Student: What is the target, and where does the binder sit?

Tutor: It is a bacterial enzyme of the catechol 2,3-dioxygenase-like lactoylglutathione lyase family, or one domain of it. The site is a helix with neighbouring strands and loops.

Student: Here is the target: MLDHVSITVDDLDAAVRFYDAVLGELGHERVSSTGSAAGYGPRNSPDDDTHCYLSIVLGSPAPDDRHWAFRAGARADVVRFHALAMVNGGSDDGGVDERPEYHPGYFSAFVRDPSGNRLEAVHHRLCSG

And here is the starting minibinder, of 63 residues: SSNSMSFDRAVDVLFRAIKEFGFSPEERRRLIELLARRAEGSERAMKRFEEFKRRLEEEAARQ

Computed backbone of the complex, before any changes:
Amino acid sequence: MLDHVSITVDDLDAAVRFYDAVLGELGHERVSSTGSAAGYGPRNSPDDDTHCYLSIVLGSPAPDDRHWAFRAGARADVVRFHALAMVNGGSDDGGVDERPEYHPGYFSAFVRDPSGNRLEAVHHRLCSG
Amino acid sequence: SSNSMSFDRAVDVLFRAIKEFGFSPEERRRLIELLARRAEGSERAMKRFEEFKRRLEEEAARQ
Repeated sequence: MLDHVSITVDDLDAAVRFYDAVLGELGHERVSSTGSAAGYGPRNSPDDDTHCYLSIVLGSPAPDDRHWAFRAGARADVVRFHALAMVNGGSDDGGVDERPEYHPGYFSAFVRDPSGNRLEAVHHRLCSG
Repeated sequence: SSNSMSFDRAVDVLFRAIKEFGFSPEERRRLIELLARRAEGSERAMKRFEEFKRRLEEEAARQ
């Protein structure tokens, strides 16, 4: 569905500290870094177009209520994502909870990055360990 | 400052999550370790962290 997403931040060093922690916990490593951008996860190429890549780009952010949701492999990863965000320069924007209005077992948390961009981590499966 | 308030909020979030949603002993240990690393070098944060651990032990004893 998505090839990539770009998130604009106003302090790249603060953003790298934040995204390394929260995305690393979800299994996504930083694979590129420049003076103006950082990249997470594998990029698409002429030989492999099956990935969705995240770019963190220095610029003038205009945060609002729009958010990006990251899939978590376990409910504990949602909890860790939320806590890591808060201790790495982000903030709480919706506590860890079940949200059964979406479906049974929908388990998620919302945070803001240091530039105010809204993020969600979500786990869907009831019986995955 | 924002760091001390952020740590206090993280403690409360983790305690509520462990109490309400339950996790394996290994998962709980890893969640607790996250806060331990962040509390290092701050007497205030260490005090909050030790209270958090005590509260978790009390909650586990009720099961």

Tutor: Its first two helices cover target V79, A83, M86 and V87, while its loop reaches target F107. All structures and binding effects here are computed, not measured.

Student: After F23->N, does the binder bind more or less avidly?

Tutor: Far less avidly, the prediction says. In the binder's loop, F23 rests against target R75, A76 and V79. With small, polar asparagine there, no reliable pose emerges, suggesting that this patch needs nonpolar cover.

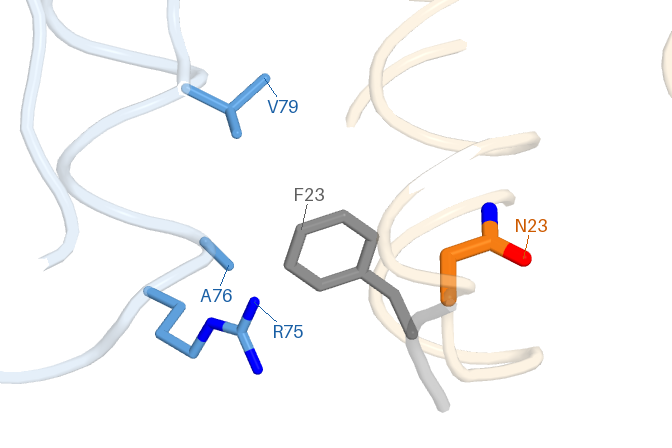
F23->N laid onto the earlier pose near target R75, A76 and V79, with the old side chain gray, the new one orange and target residues blue. These views use one predicted model apiece and draw its polar contacts as dashes; a bond that most other predictions lack is treated as absent in the text.

Student: Could you say whether the binder attaches better after S6->G?

Tutor: Yes, it is predicted to attach better. Serine in the first helix only grazes target M86, and glycine grazes M86 and V87, which hardly explains the gain. This mutant becomes the current lead.

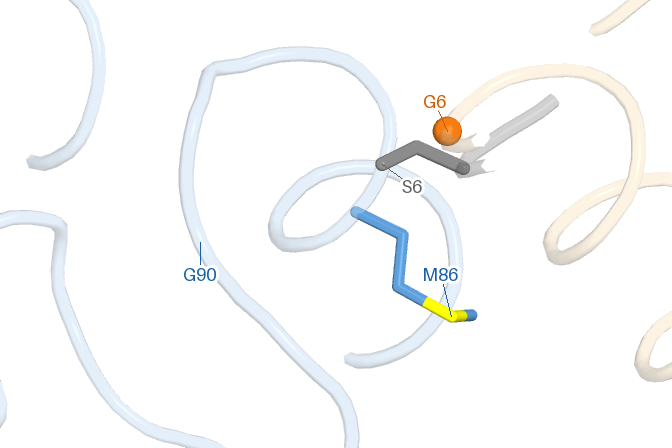
S6->G beside target M86 and G90.

Student: Tell me whether the V13->Q mutant gains or loses affinity.

Tutor: It gains predicted affinity and is carried forward. Both side chains lie against target H82 and M86, while binder L14 loses its packing on target V79 and A83. Glutamine is longer and more polar, but the contacts reveal no clear advantage.

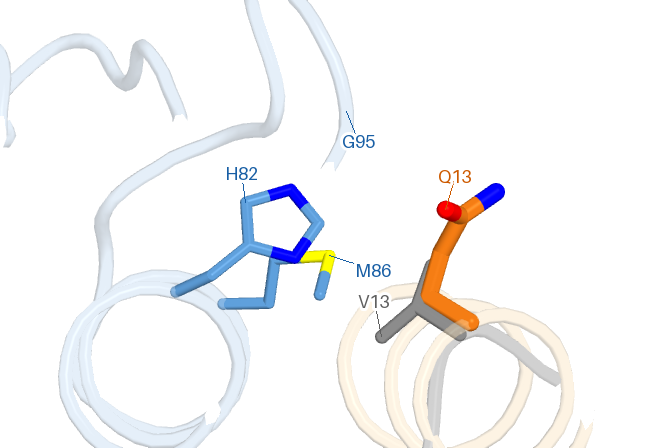
V13->Q with target H82, M86 and G95.

Student: Is binding more or less avid after L35->F?

Tutor: Much less avid, as modelled. Leucine in the second helix has no steady target contact. The ring reaches target A83, but binder N3 loses a hydrogen bond to the backbone of target V87. Perhaps the bulk crowds its present neighbours.

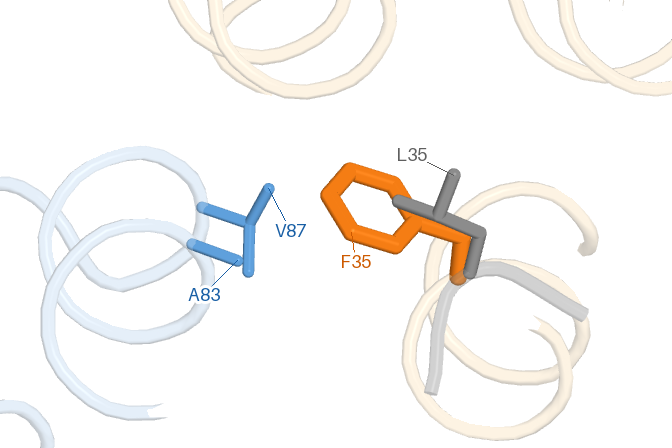
L35->F near target A83 and V87.

Student: Does it attach better with Q13->V, L31->I and R38->L together?

Tutor: No, it is expected to attach about as before, so the current lead stays. Position 13 trades target M86 for V96, position 31 trades target R80 for A76, and position 38 stays on target V87. The substitutions may offset one another.

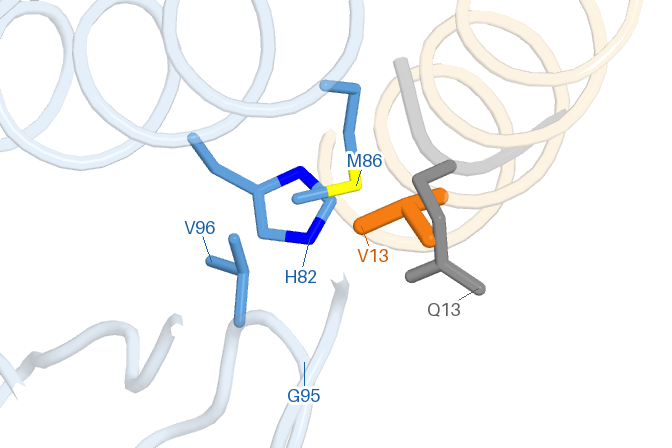
Q13->V among target H82, M86, G95 and V96.

Student: Does V11->A gain or lose affinity?

Tutor: It loses a great deal of predicted affinity. Neither side chain steadily touches the target, yet binder N3 loses its hydrogen bond and binder F21 leaves target V96. Valine may support the fold that positions them.

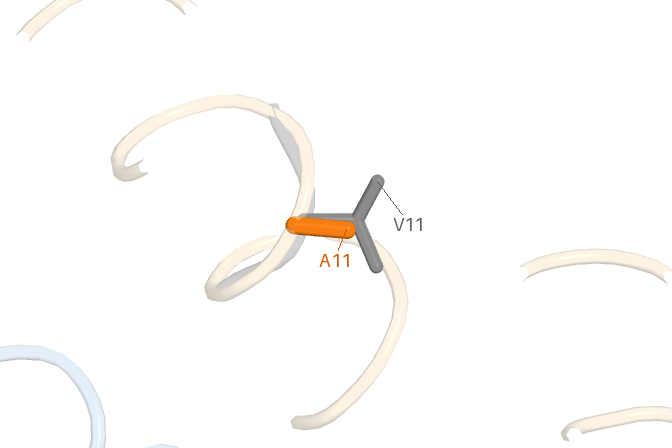
V11->A, with no target residue close enough to draw.

Student: After L14->A, is binding more or less avid?

Tutor: Far less avid, by prediction, with no dependable pose. In the current lead, L14 only brushes target V79, so I suspect that shortening it leaves an unfilled space within the binder.

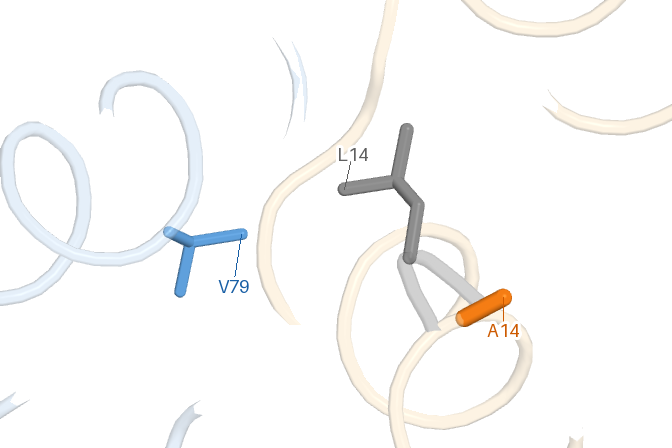
L14->A beside target V79.

Student: Would the binder attach better after F7->W?

Tutor: No, it is predicted to attach far less well. Phenylalanine in the first helix skims target V87, whereas tryptophan presses against it, and binder R38 gains target L84. The added contacts leave the loss unexplained, though the larger ring may fit the binder poorly.

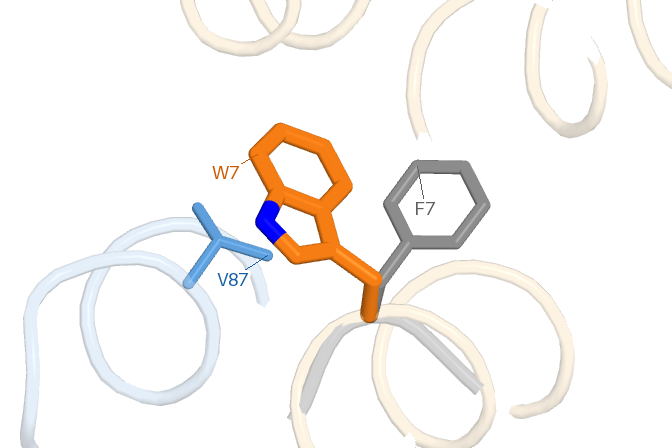
F7->W next to target V87.

Student: Tell me how affinity fares with G6->S, Q13->L, F21->Y and R38->I.

Tutor: Computed affinity falls. Tyrosine hydrogen-bonds to target D97 but gives up V96, and isoleucine adds target A83 to V87. Positions 6 and 13 keep their partners, while binder A10 loses target A83. Undoing the helpful glycine may contribute, but no single substitution can be blamed.

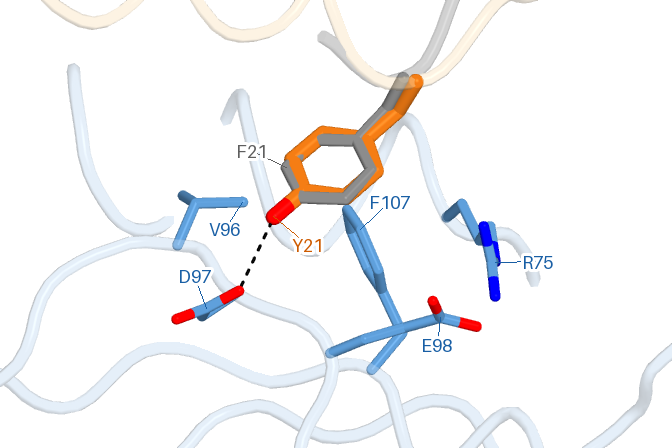
F21->Y with target R75, V96, D97, E98 and F107.

Student: More or less avid after G6->W, L14->D, A17->V and R38->S?

Tutor: Far less avid in the prediction, which finds no convincing pose. Previously, positions 14 and 17 lay by target V79, and 6 and 38 by target V87. A charged aspartate in nonpolar surroundings is a plausible culprit, but the other substitutions could also matter.

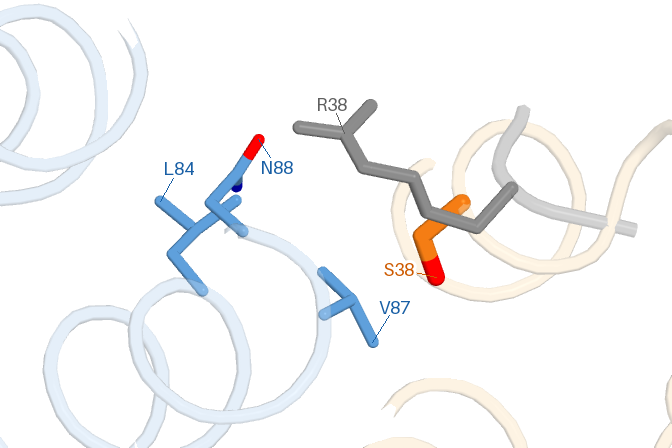
R38->S laid onto the earlier pose near target L84, V87 and N88.

Student: Does it attach better with Q13->V, P25->E and R38->L?

Tutor: Yes, it is modelled to attach better, and all three enter the current lead. Valine touches target H82 and V96, and leucine gives target V87 a nonpolar partner. Binder F7 and L14 settle onto target V87 and V79. Position 25, starting the second helix, has no steady target contact either way. The earlier mutant with V13 and L38 was neutral, but it had I31 and kept proline, so either difference could matter.

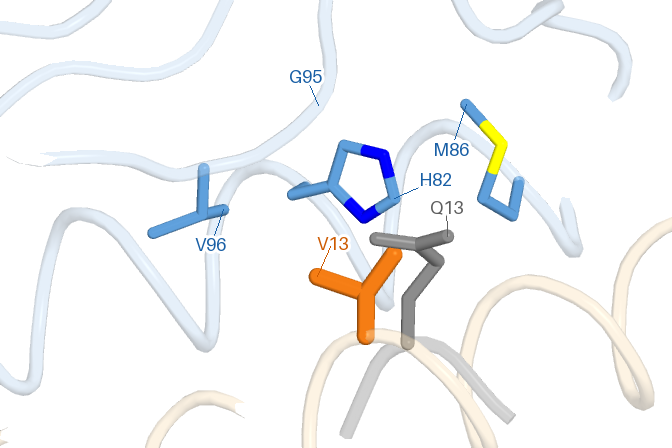
Q13->V beside target H82, M86, G95 and V96.

Student: Does L31->I alone gain or lose affinity?

Tutor: It loses predicted affinity. The branched side chain keeps target V79 but shifts from R80 to A76. Binder R30 gains salt bridges to target E25 and D77, while binder A17 leaves target V79 and binder R9 packs less on target D92. In this setting, the lost packing may outweigh the new bridges.

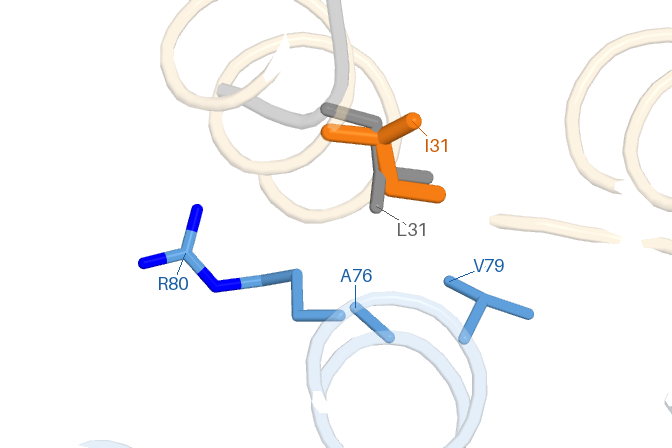
L31->I with target A76, V79 and R80.

Student: And after R16->E, is binding more or less avid?

Tutor: Less avid, the model suggests. Arginine in the first helix forms a salt bridge with target D97 and a hydrogen bond to the backbone of target V96. Glutamate keeps neither, and its negative charge probably suits this acidic strand poorly.

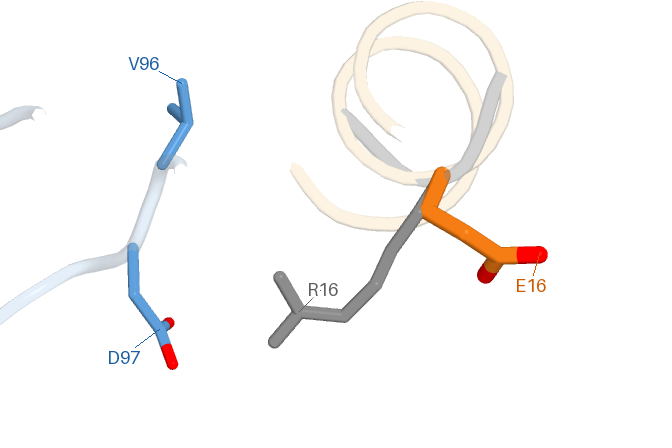
R16->E near target V96 and D97.

Student: Could you say whether E57->R attaches better?

Tutor: No, predicted attachment is about as before, and the substitution is not kept. This third-helix position has no steady target contact with either charge.

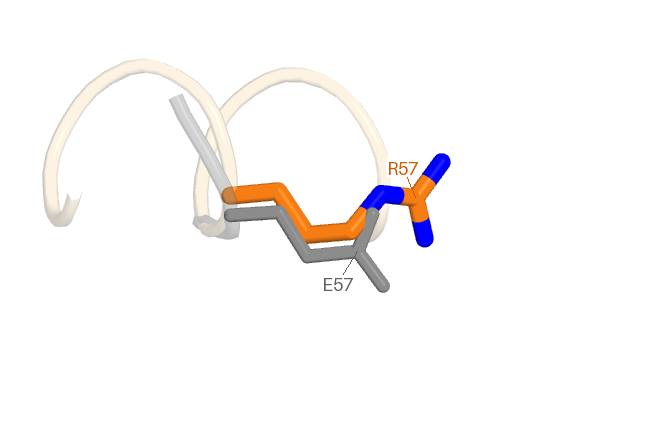
E57->R, with no target residue near enough to show.

Student: Is affinity gained or lost with L14->A, L31->I, L35->F and A45->R?

Tutor: It is gained, by prediction, making this the current lead. Alanine loosens its hold on target V79, isoleucine lies on target A76 and V79, phenylalanine reaches target A83, and arginine grazes target V87. Binder F23 adds target F107, and binder E27 hydrogen-bonds to the backbone of target R75 and A76.

The first three substitutions each hurt alone. Possibly A14 makes room for F35, whose ring fills the space, but nothing isolates that pair from the others.

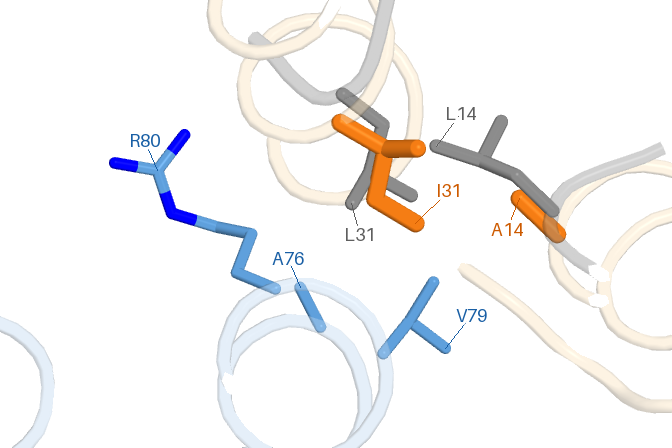
L31->I and L14->A near target A76, V79 and R80.

Student: After F23->I, L34->W and F35->Y, does it bind more or less avidly?

Tutor: Less avidly, as computed. Isoleucine keeps only target R75, surrendering A76, V79 and F107. Tryptophan trades target L84 for A76, tyrosine adds target V79, and binder R30 loses its salt bridge to target E25. Losing the ring at 23 fits the asparagine result, though the blame may be shared.

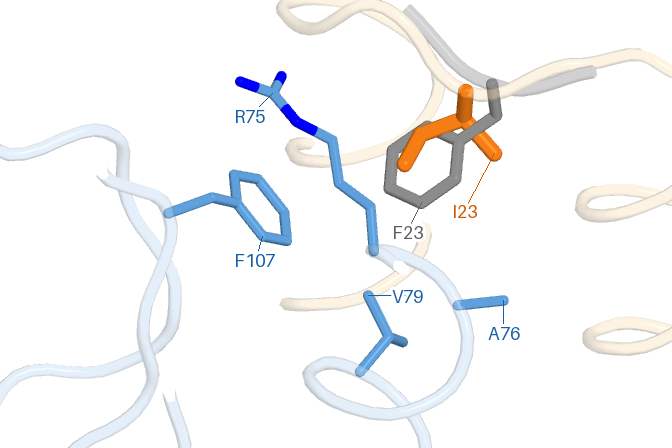
F23->I with target R75, A76, V79 and F107.

Student: Which design is best overall?

Tutor: The current lead, which combines S6->G, L14->A, P25->E, L31->I, L35->F, R38->L and A45->R, with valine restored at 13. It is predicted to bind far better than the start, with a confidently modelled interface.

Its sequence is: SSNSMGFDRAVDVAFRAIKEFGFSEEERRRIIELFARLAEGSERRMKRFEEFKRRLEEEAARQ

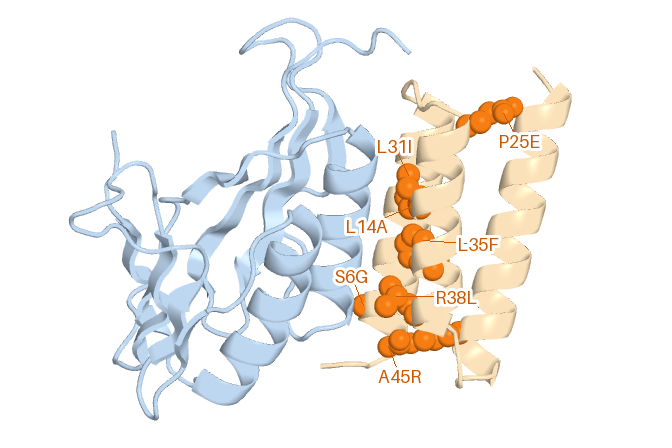
The final complex, with the target pale blue, the binder pale orange and side chains that differ from the start as orange spheres.

Student: So what does this target want from a binder?

Tutor: The predictions favor nonpolar cover along its helix: binder F23 and I31 over target A76 and V79, A10 and F35 over A83, L34 over L84, and F7 and L38 over V87. Binder V13 sits by target H82, where glutamine also serves, and the rings of F21 and F23 meet target F107.

Around that patch, they favor positive side chains facing acidic ones, with binder R16 at target D97 the best supported. Binder R9 also pairs with target D92, and R30 with target E25 and D77.

They disfavor losing the ring at binder position 23, making 16 acidic, enlarging 7 to tryptophan or shrinking 11 to alanine. A14, I31 and F35 are favored only in combination, here alongside R45, so avoid introducing them singly.